# Side-chain swaps in a minibinder against a GRAM domain protein

The target was a GRAM domain-containing protein from Actinomycetes.

Target sequence: MGIWTREPTLDDGENVTWRRPANRTQGGRAVGGTLYLTSTRLRFEPNRMDALMGGRSWSAPRTSVTAVGTEARTGGLFDGGMRNRLRVDLREGAPELFVVGKLDETIETLRAALG

Starting binder: QLYLTKDQMVTMIQNYYEFFKKKGSPKKAKGLAAALAAVAKAPDDYEVEQEKFEEIMDSIFSQ

Predicted starting complex, target first:
């Protein structure tokens, strides 16, 4: 666990089963942090520094995820758009976008767990 | 065991640089520019342990 890494606040009985560093697109920038898969939710926690700079925690129930795939790069310099991003589609609201390492492997892992 | 990719590090350092430049922190901004140059020169598949990256950034922020 990194010295800036923030663990999510978990519900009673909730356990983390997988995690990966991620940069979440939030407005015009990519927020550094960690993406967590738990027994009940997908959660993102900004690292300590990114949180101080306005990065927000995010979470959704696993059951609200309708698809996991790739968002093609857009060329955006600061929002993570220079690379293909992980896309998490939700039953309600806009997709969430994350820069992650080993994108195809991450998609496979999340699809297997969520789906 | 948790690793950051080159692209993640570049994006993070760019955002930190802009933040500290706007705050008027020239020593921190200079350190971040040097770190950005170093990471940008690395191979595309370069990865650093998340803890190591954070230690380097923390060192810069302590200036």
């Amino acid at each position: 666990m990194g010295i800036w890494t923030r663990e999510p606040t978990l519900d009673d009985g909730e356990n983390v089963t997988w995690r990966r560093p991620a940069n979440r697109t939030q407005g015009g920038r990519a927020v550094g942090g960690t993406l967590y898969l738990t027994s009940t939710r997908l959660r993102f926690e900004p690292n300590r520094m990114d949180a101080l700079m306005g990065g927000r925690s995010w979470s959704a129930p696993r059951t609200s995820v309708t698809a996991v795939g790739t968002e093609a790069r857009t060329g955006g310099l600061f929002d993570g758009g220079m690379r293909n991003r992980l896309r998490v589609d939700l039953r309600e609201g806009a997709p969430e976008l994350f820069v992650v390492g080993k994108l195809d492997e991450t998609i496979e892992t999340l699809r297997a767990a969520l789906g | 065991q948790l690793y950051l990719t080159k692209d993640q590090m570049v994006t993070m350092i760019q955002n930190y640089y802009e933040f500290f430049k706007k705050k008027g922190s020239p020593k921190k901004a200079k350190g971040l520019a040097a770190a950005l140059a170093a990471v940008a020169k690395a191979p595309d598949d370069y990865e650093v342990e998340q803890e190591k990256f954070e230690e380097i950034m923390d060192s810069i922020f302590s200036q």

All structures and changes in binding described here were computed, and none was checked by experiment.

## Binder helices 1 and 3

Step 1 tried Q14->T in the binder's helix 1, where the glutamine rested against target F78. Predicted binding was essentially unchanged, and the starting design remained the running best. Threonine reached the same ring, suggesting that this contact did not need a long side chain.

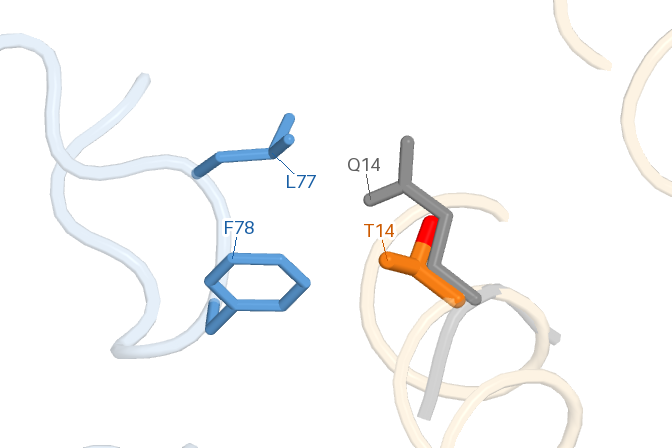
Q14->T beside target L77 and F78, with the old side chain in gray, the new one in orange and target residues in blue. These views use one predicted model apiece and draw its polar contacts as dashes; the text counts only contacts that most of the models share.

Step 2 combined L2->W + E54->I + F61->Y. Binder L2, in a loop, touched target R19 and P21. In helix 3, E54 hydrogen-bonded to the backbone of target I3 and W4, while F61 lay against target W4 and M49. The variant was predicted to bind more weakly and was dropped. Both new aromatics kept the old partners, but isoleucine, whose side chain cannot hydrogen-bond, retained only a contact with target W4. No one swap could be blamed.

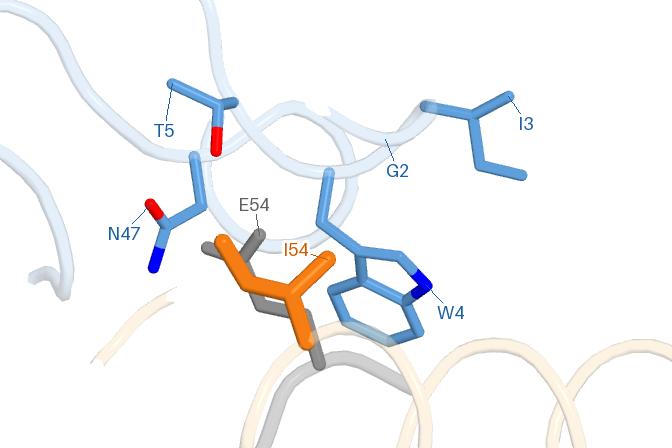
E54->I with target G2, I3, W4, T5 and N47.

Step 3 made T11->H + E51->T + F61->D. Binder T11 had grazed target N23, A30 and F78, E51 had touched target G2, and F61 had met target W4 and M49. Weaker binding was predicted, so the starting design stayed. Histidine reached target A30 and G80, but threonine made only faint contact and aspartate had no stable partner. Trading a ring for a charge beside nonpolar residues was a plausible cost.

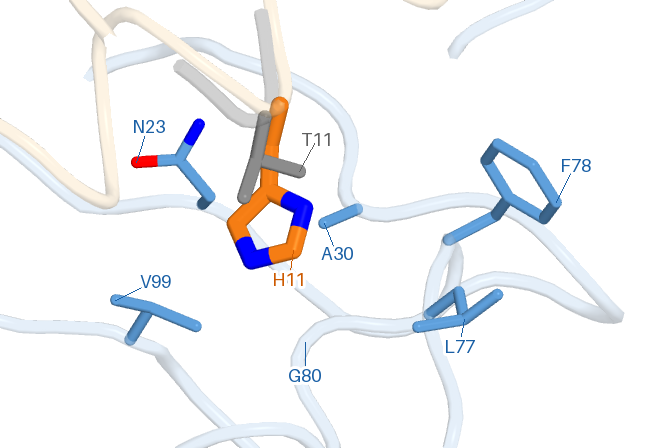
T11->H among target N23, A30, F78 and G80.

Step 4 paired M12->R + E51->Q. Binder M12, in helix 1, only brushed target N23, G32, N47 and D50, and E51 sat against target G2. This design was predicted to bind more tightly and became the running best. Arginine lay along target G32 and hydrogen-bonded to N23 and the backbone of A22 and G33, while glutamine touched target I3. Arginine's long reach and hydrogen-bond donors probably satisfied polar groups that methionine could not, though the swap was not tested alone.

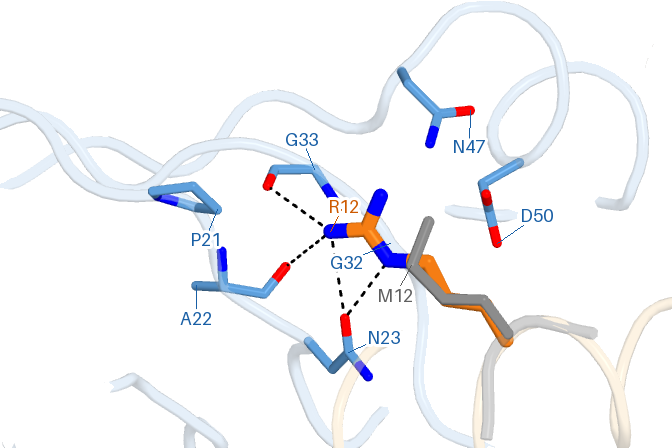
M12->R with target A22, N23, G32 and G33.

## The target surface around N23, D50 and F78

Step 5 introduced Q8->R + T11->N. Binder Q8 hydrogen-bonded to the backbone of target P21 and V99, while T11 skimmed target residues including N23 and F78. The pair was predicted to bind far more weakly and was discarded. No reliable bound arrangement emerged, so there were no new contacts to read. Arginine may have fitted poorly where glutamine's amide had bonded.

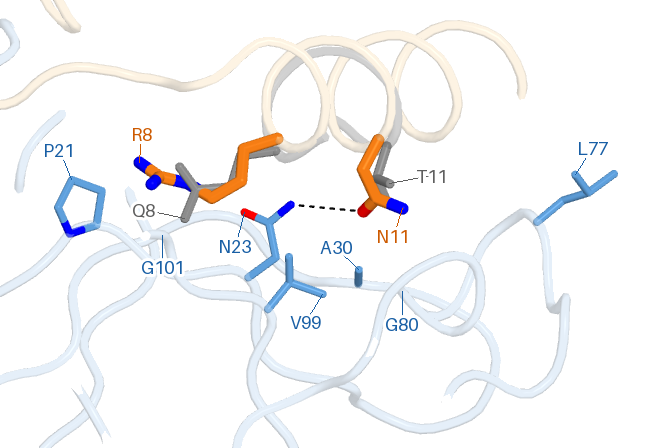
Q8->R + T11->N near target P21, N23, L77 and V99.

Step 6 tested T11->S + Y16->K + F61->W. Binder T11 was loosely engaged, Y16 touched target W4 and M53 and hydrogen-bonded to D50, and F61 met target W4 and M49. Predicted binding fell steeply, leaving the running best in place. Serine stayed loose, and lysine formed a salt bridge with target D50, but neither lysine nor the new tryptophan contacted target W4. The charge pair apparently could not make up for lost aromatic packing.

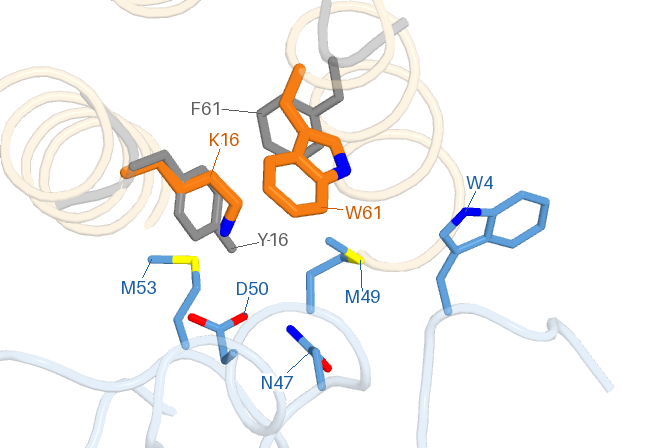
Y16->K + F61->W with target W4, M49, D50 and M53.

Step 7 was the single swap N15->M, at a helix 1 asparagine that hydrogen-bonded to the backbone of target F78. It was predicted to bind much more weakly and was not kept. Methionine leaned on target R29 without making that bond, and binder Q14 lost its contact with target F78. A small polar side chain here likely helped hold the helix against the target loop.

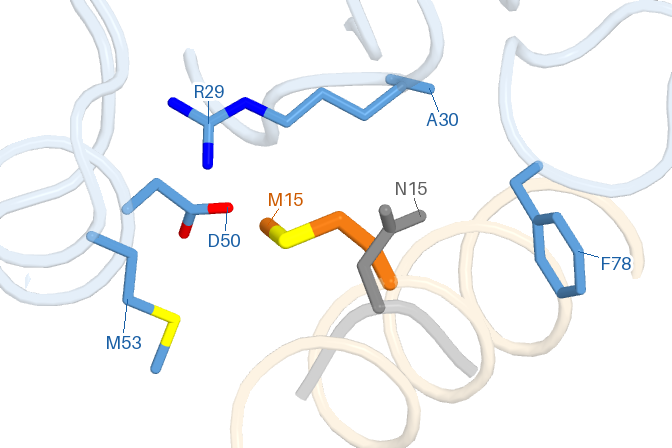
N15->M near target R29, A30 and F78.

## The target's N-terminus and P21 strand

Step 8 brought Q1->L + E54->S. Binder Q1 had no lasting target contact, whereas E54 lay along target G2, I3 and W4, bonding to the backbone. The design was predicted to bind about as tightly as the running best, which stayed. Leucine remained free, and serine touched only target W4. The glutamate's hydrogen bonds therefore seemed dispensable, a reason not to pin step 2 on their loss.

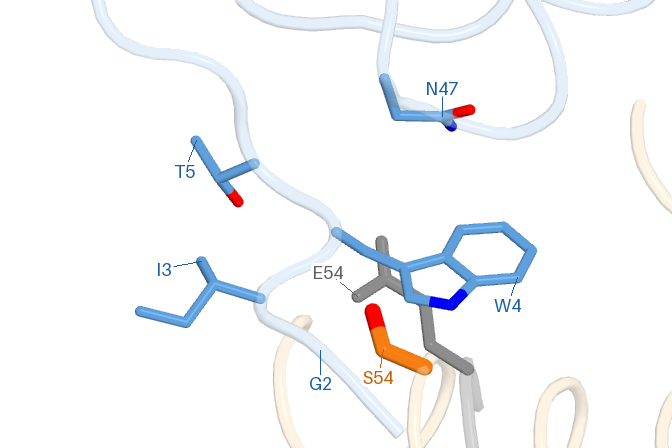
E54->S beside target G2, I3 and W4.

Step 9 joined R12->F + E54->V + F61->W. Binder R12 had bonded to target A22, N23 and G33, while E54 and F61 both touched target W4. Far weaker binding was predicted, and the swaps were dropped. The binder could not be placed with confidence. Phenylalanine's inability to make arginine's hydrogen bonds was one possible cause, but the helix 3 swaps may also have contributed.

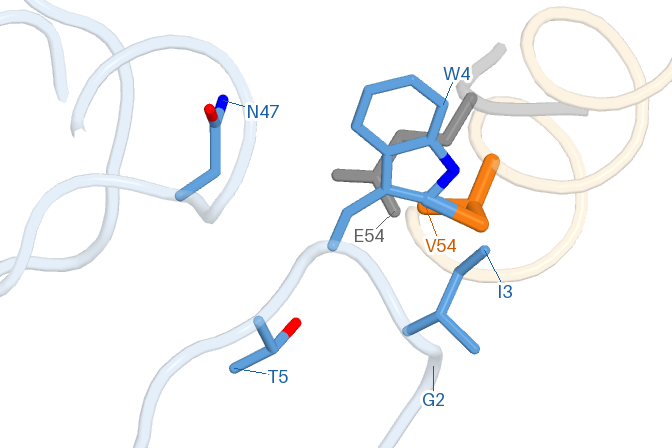
E54->V with target G2, I3, W4, T5 and N47.

Step 10 tried L2->S + L4->K + E18->D. Binder L2 touched target M1 and P21, L4 met the same proline from a strand, and E18 reached target F78. This variant was predicted to bind much more weakly and was set aside. Its position on the target was too uncertain to interpret, although replacing both leucines with polar residues may have removed useful nonpolar cover from target P21.

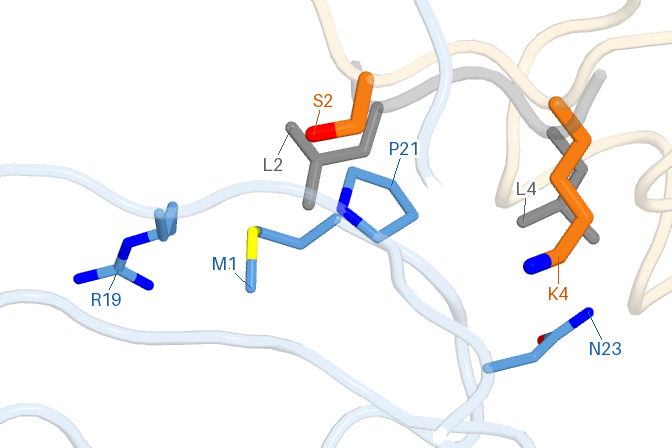
L2->S + L4->K near target M1, R19, P21 and N23.

Step 11 made only Q50->E, in helix 3, where glutamine touched target G2 and hydrogen-bonded to target T5. The prediction was for tighter binding, making this the running best. Glutamate kept the contact with target G2 but not the bond to T5, so the contacts did not explain the gain. A negative charge might suit the target's nearby amino terminus.

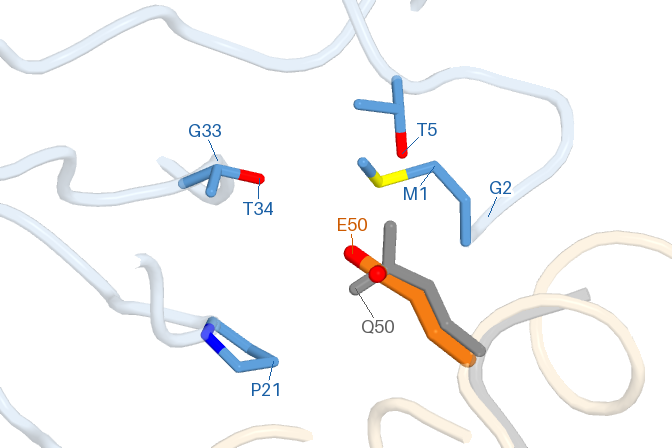
Q50->E among target M1, G2, T5 and P21.

## Around target L77, F78 and I3

Step 12 combined Q14->L + Y16->L + Q51->M. Binder Q14 touched target F78, Y16 engaged target W4, D50 and M53, and Q51 met target I3. The combination was predicted to bind more weakly and was not carried forward. Binder L14 added target L77, and M51 kept target I3. Binder L16 made nonpolar contacts with target W4, M49 and M53 but lost the hydrogen bond to D50. Together with step 6, this suggested that tyrosine's ring and hydroxyl both mattered.

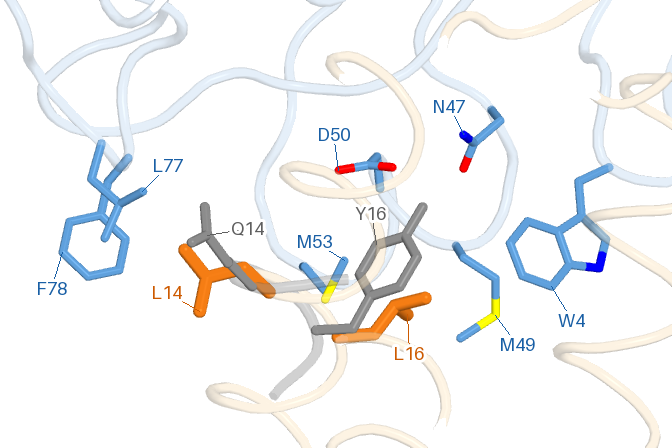
Y16->L + Q14->L with target W4, D50, M53, L77 and F78.

Step 13 applied L2->M + Q14->A + Q51->E, the last restoring the starting residue. Binder L2 had touched target R19 and P21, Q14 target F78, and Q51 target I3. Predicted to bind more tightly, this design became the running best. Methionine added target R20, alanine sat against target L77 and F78, and glutamate kept target I3. Binder T11 also gained a hydrogen bond to the backbone of target L77. The small alanine may have let that loop settle closer, but the gain belonged to the swaps as a group.

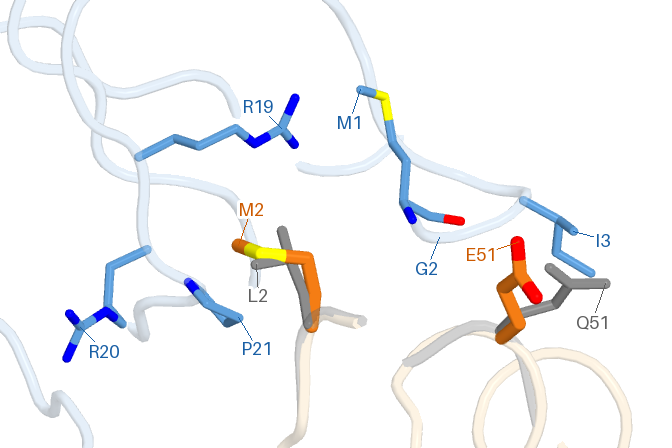
L2->M + Q51->E with target I3, R19, R20 and P21.

Step 14 tested E55->M at a helix 3 residue that only grazed target I3. Predicted binding hardly moved, and the swap was left out. Methionine was equally peripheral, which probably explained why changing the chemistry mattered so little.

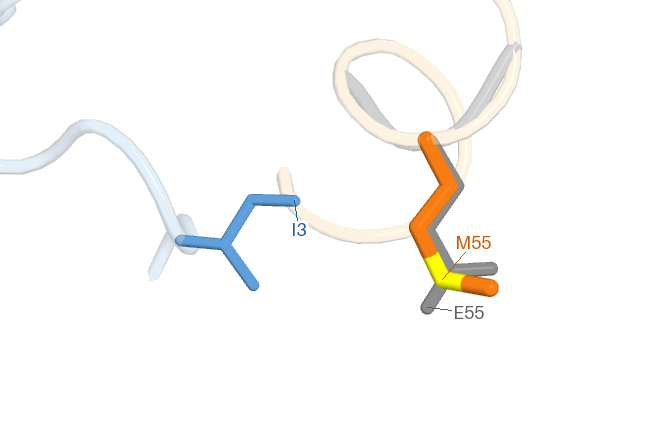
E55->M beside target I3.

## The face of helix 1 near target N23

Step 15 made R12->H alone, replacing the arginine that bonded to target N23 and the backbone of A22 and G33. The variant was predicted to bind far more weakly, so arginine stayed. Histidine still bonded to target N23 and touched G32, but the backbone bonds disappeared, as did the bond from binder T11 to target L77. Polarity alone seemed insufficient, with histidine probably too short to span the site.

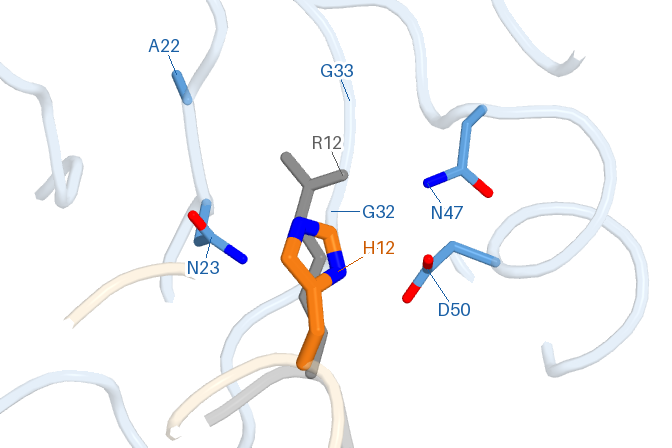
R12->H among target A22, N23, G32 and G33.

Step 16 paired Y3->W + T11->S. Binder Y3 brushed target P21, while T11 bonded to the backbone of target L77 and touched F78. No appreciable change in binding was predicted, and neither swap was kept. Tryptophan remained marginal, and serine kept the bond while losing the contact with target F78. The hydroxyl shared by serine and threonine appeared to be enough.

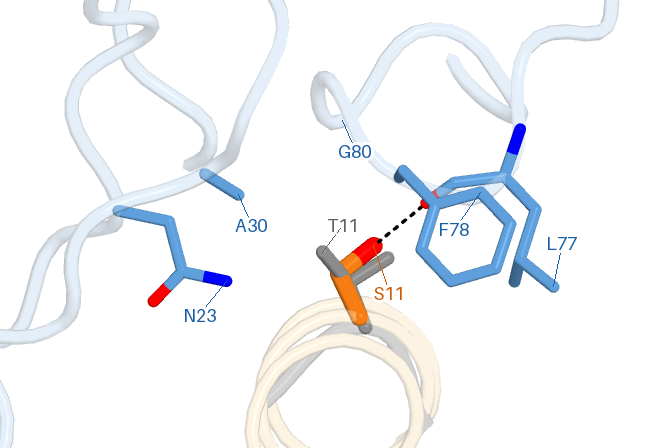
T11->S near target N23, L77, F78 and G80.

Step 17 tried M2->I + Q8->S + N15->W. Binder M2 lay along target R19, R20 and P21, Q8 bonded to the backbone of target P21 and V99, and N15 to that of target F78. Much weaker binding was predicted, and the running best stood. Isoleucine kept only target P21, serine scarcely reached the target, and tryptophan touched target R29 without the bond to F78. Losing the amides' hydrogen bonds was a likely cause, consistent with steps 5 and 7.

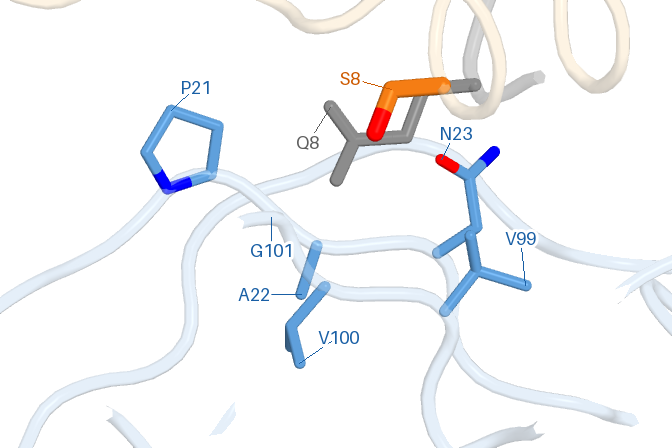
Q8->S with target P21, N23 and V99.

## The whole interface

The best design overall came from step 13 and differed from the start by L2->M + M12->R + Q14->A + Q50->E. It was predicted to bind far more tightly than the starting binder, with a confidently modelled interface in which binder E50 also hydrogen-bonded to the backbone of target G2.

Final binder: QMYLTKDQMVTRIANYYEFFKKKGSPKKAKGLAAALAAVAKAPDDYEVEEEKFEEIMDSIFSQ

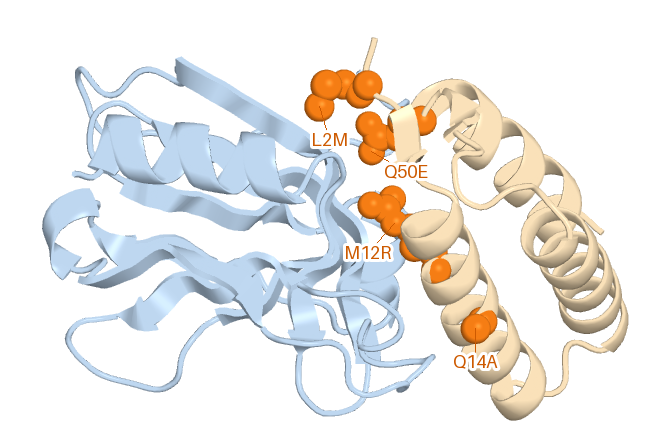
The final complex, with the target in pale blue, the binder in pale orange and side chains that differ from the start as orange spheres.

The predictions favored a binder whose helix 1 offered well-placed hydrogen bonds to the target's backbone. Single swaps gave the clearest support to a long arginine at position 12, reaching target A22 and G33, and a compact asparagine at 15, reaching target F78. They also favored glutamate over glutamine at 50, beside the target's N-terminus.

Grouped swaps pointed less firmly to glutamine at binder position 8, tyrosine at 16 and phenylalanine at 61 around target W4, and nonpolar side chains at 2 and 4 over target P21. Alanine suited binder position 14, either threonine or serine served at 11, and positions 1, 3, 54 and 55 each tolerated a change. The predictions argued against shortening binder R12, replacing the amides at 8 and 15, or putting charged residues in place of the nonpolar and aromatic ones that covered target P21 and W4.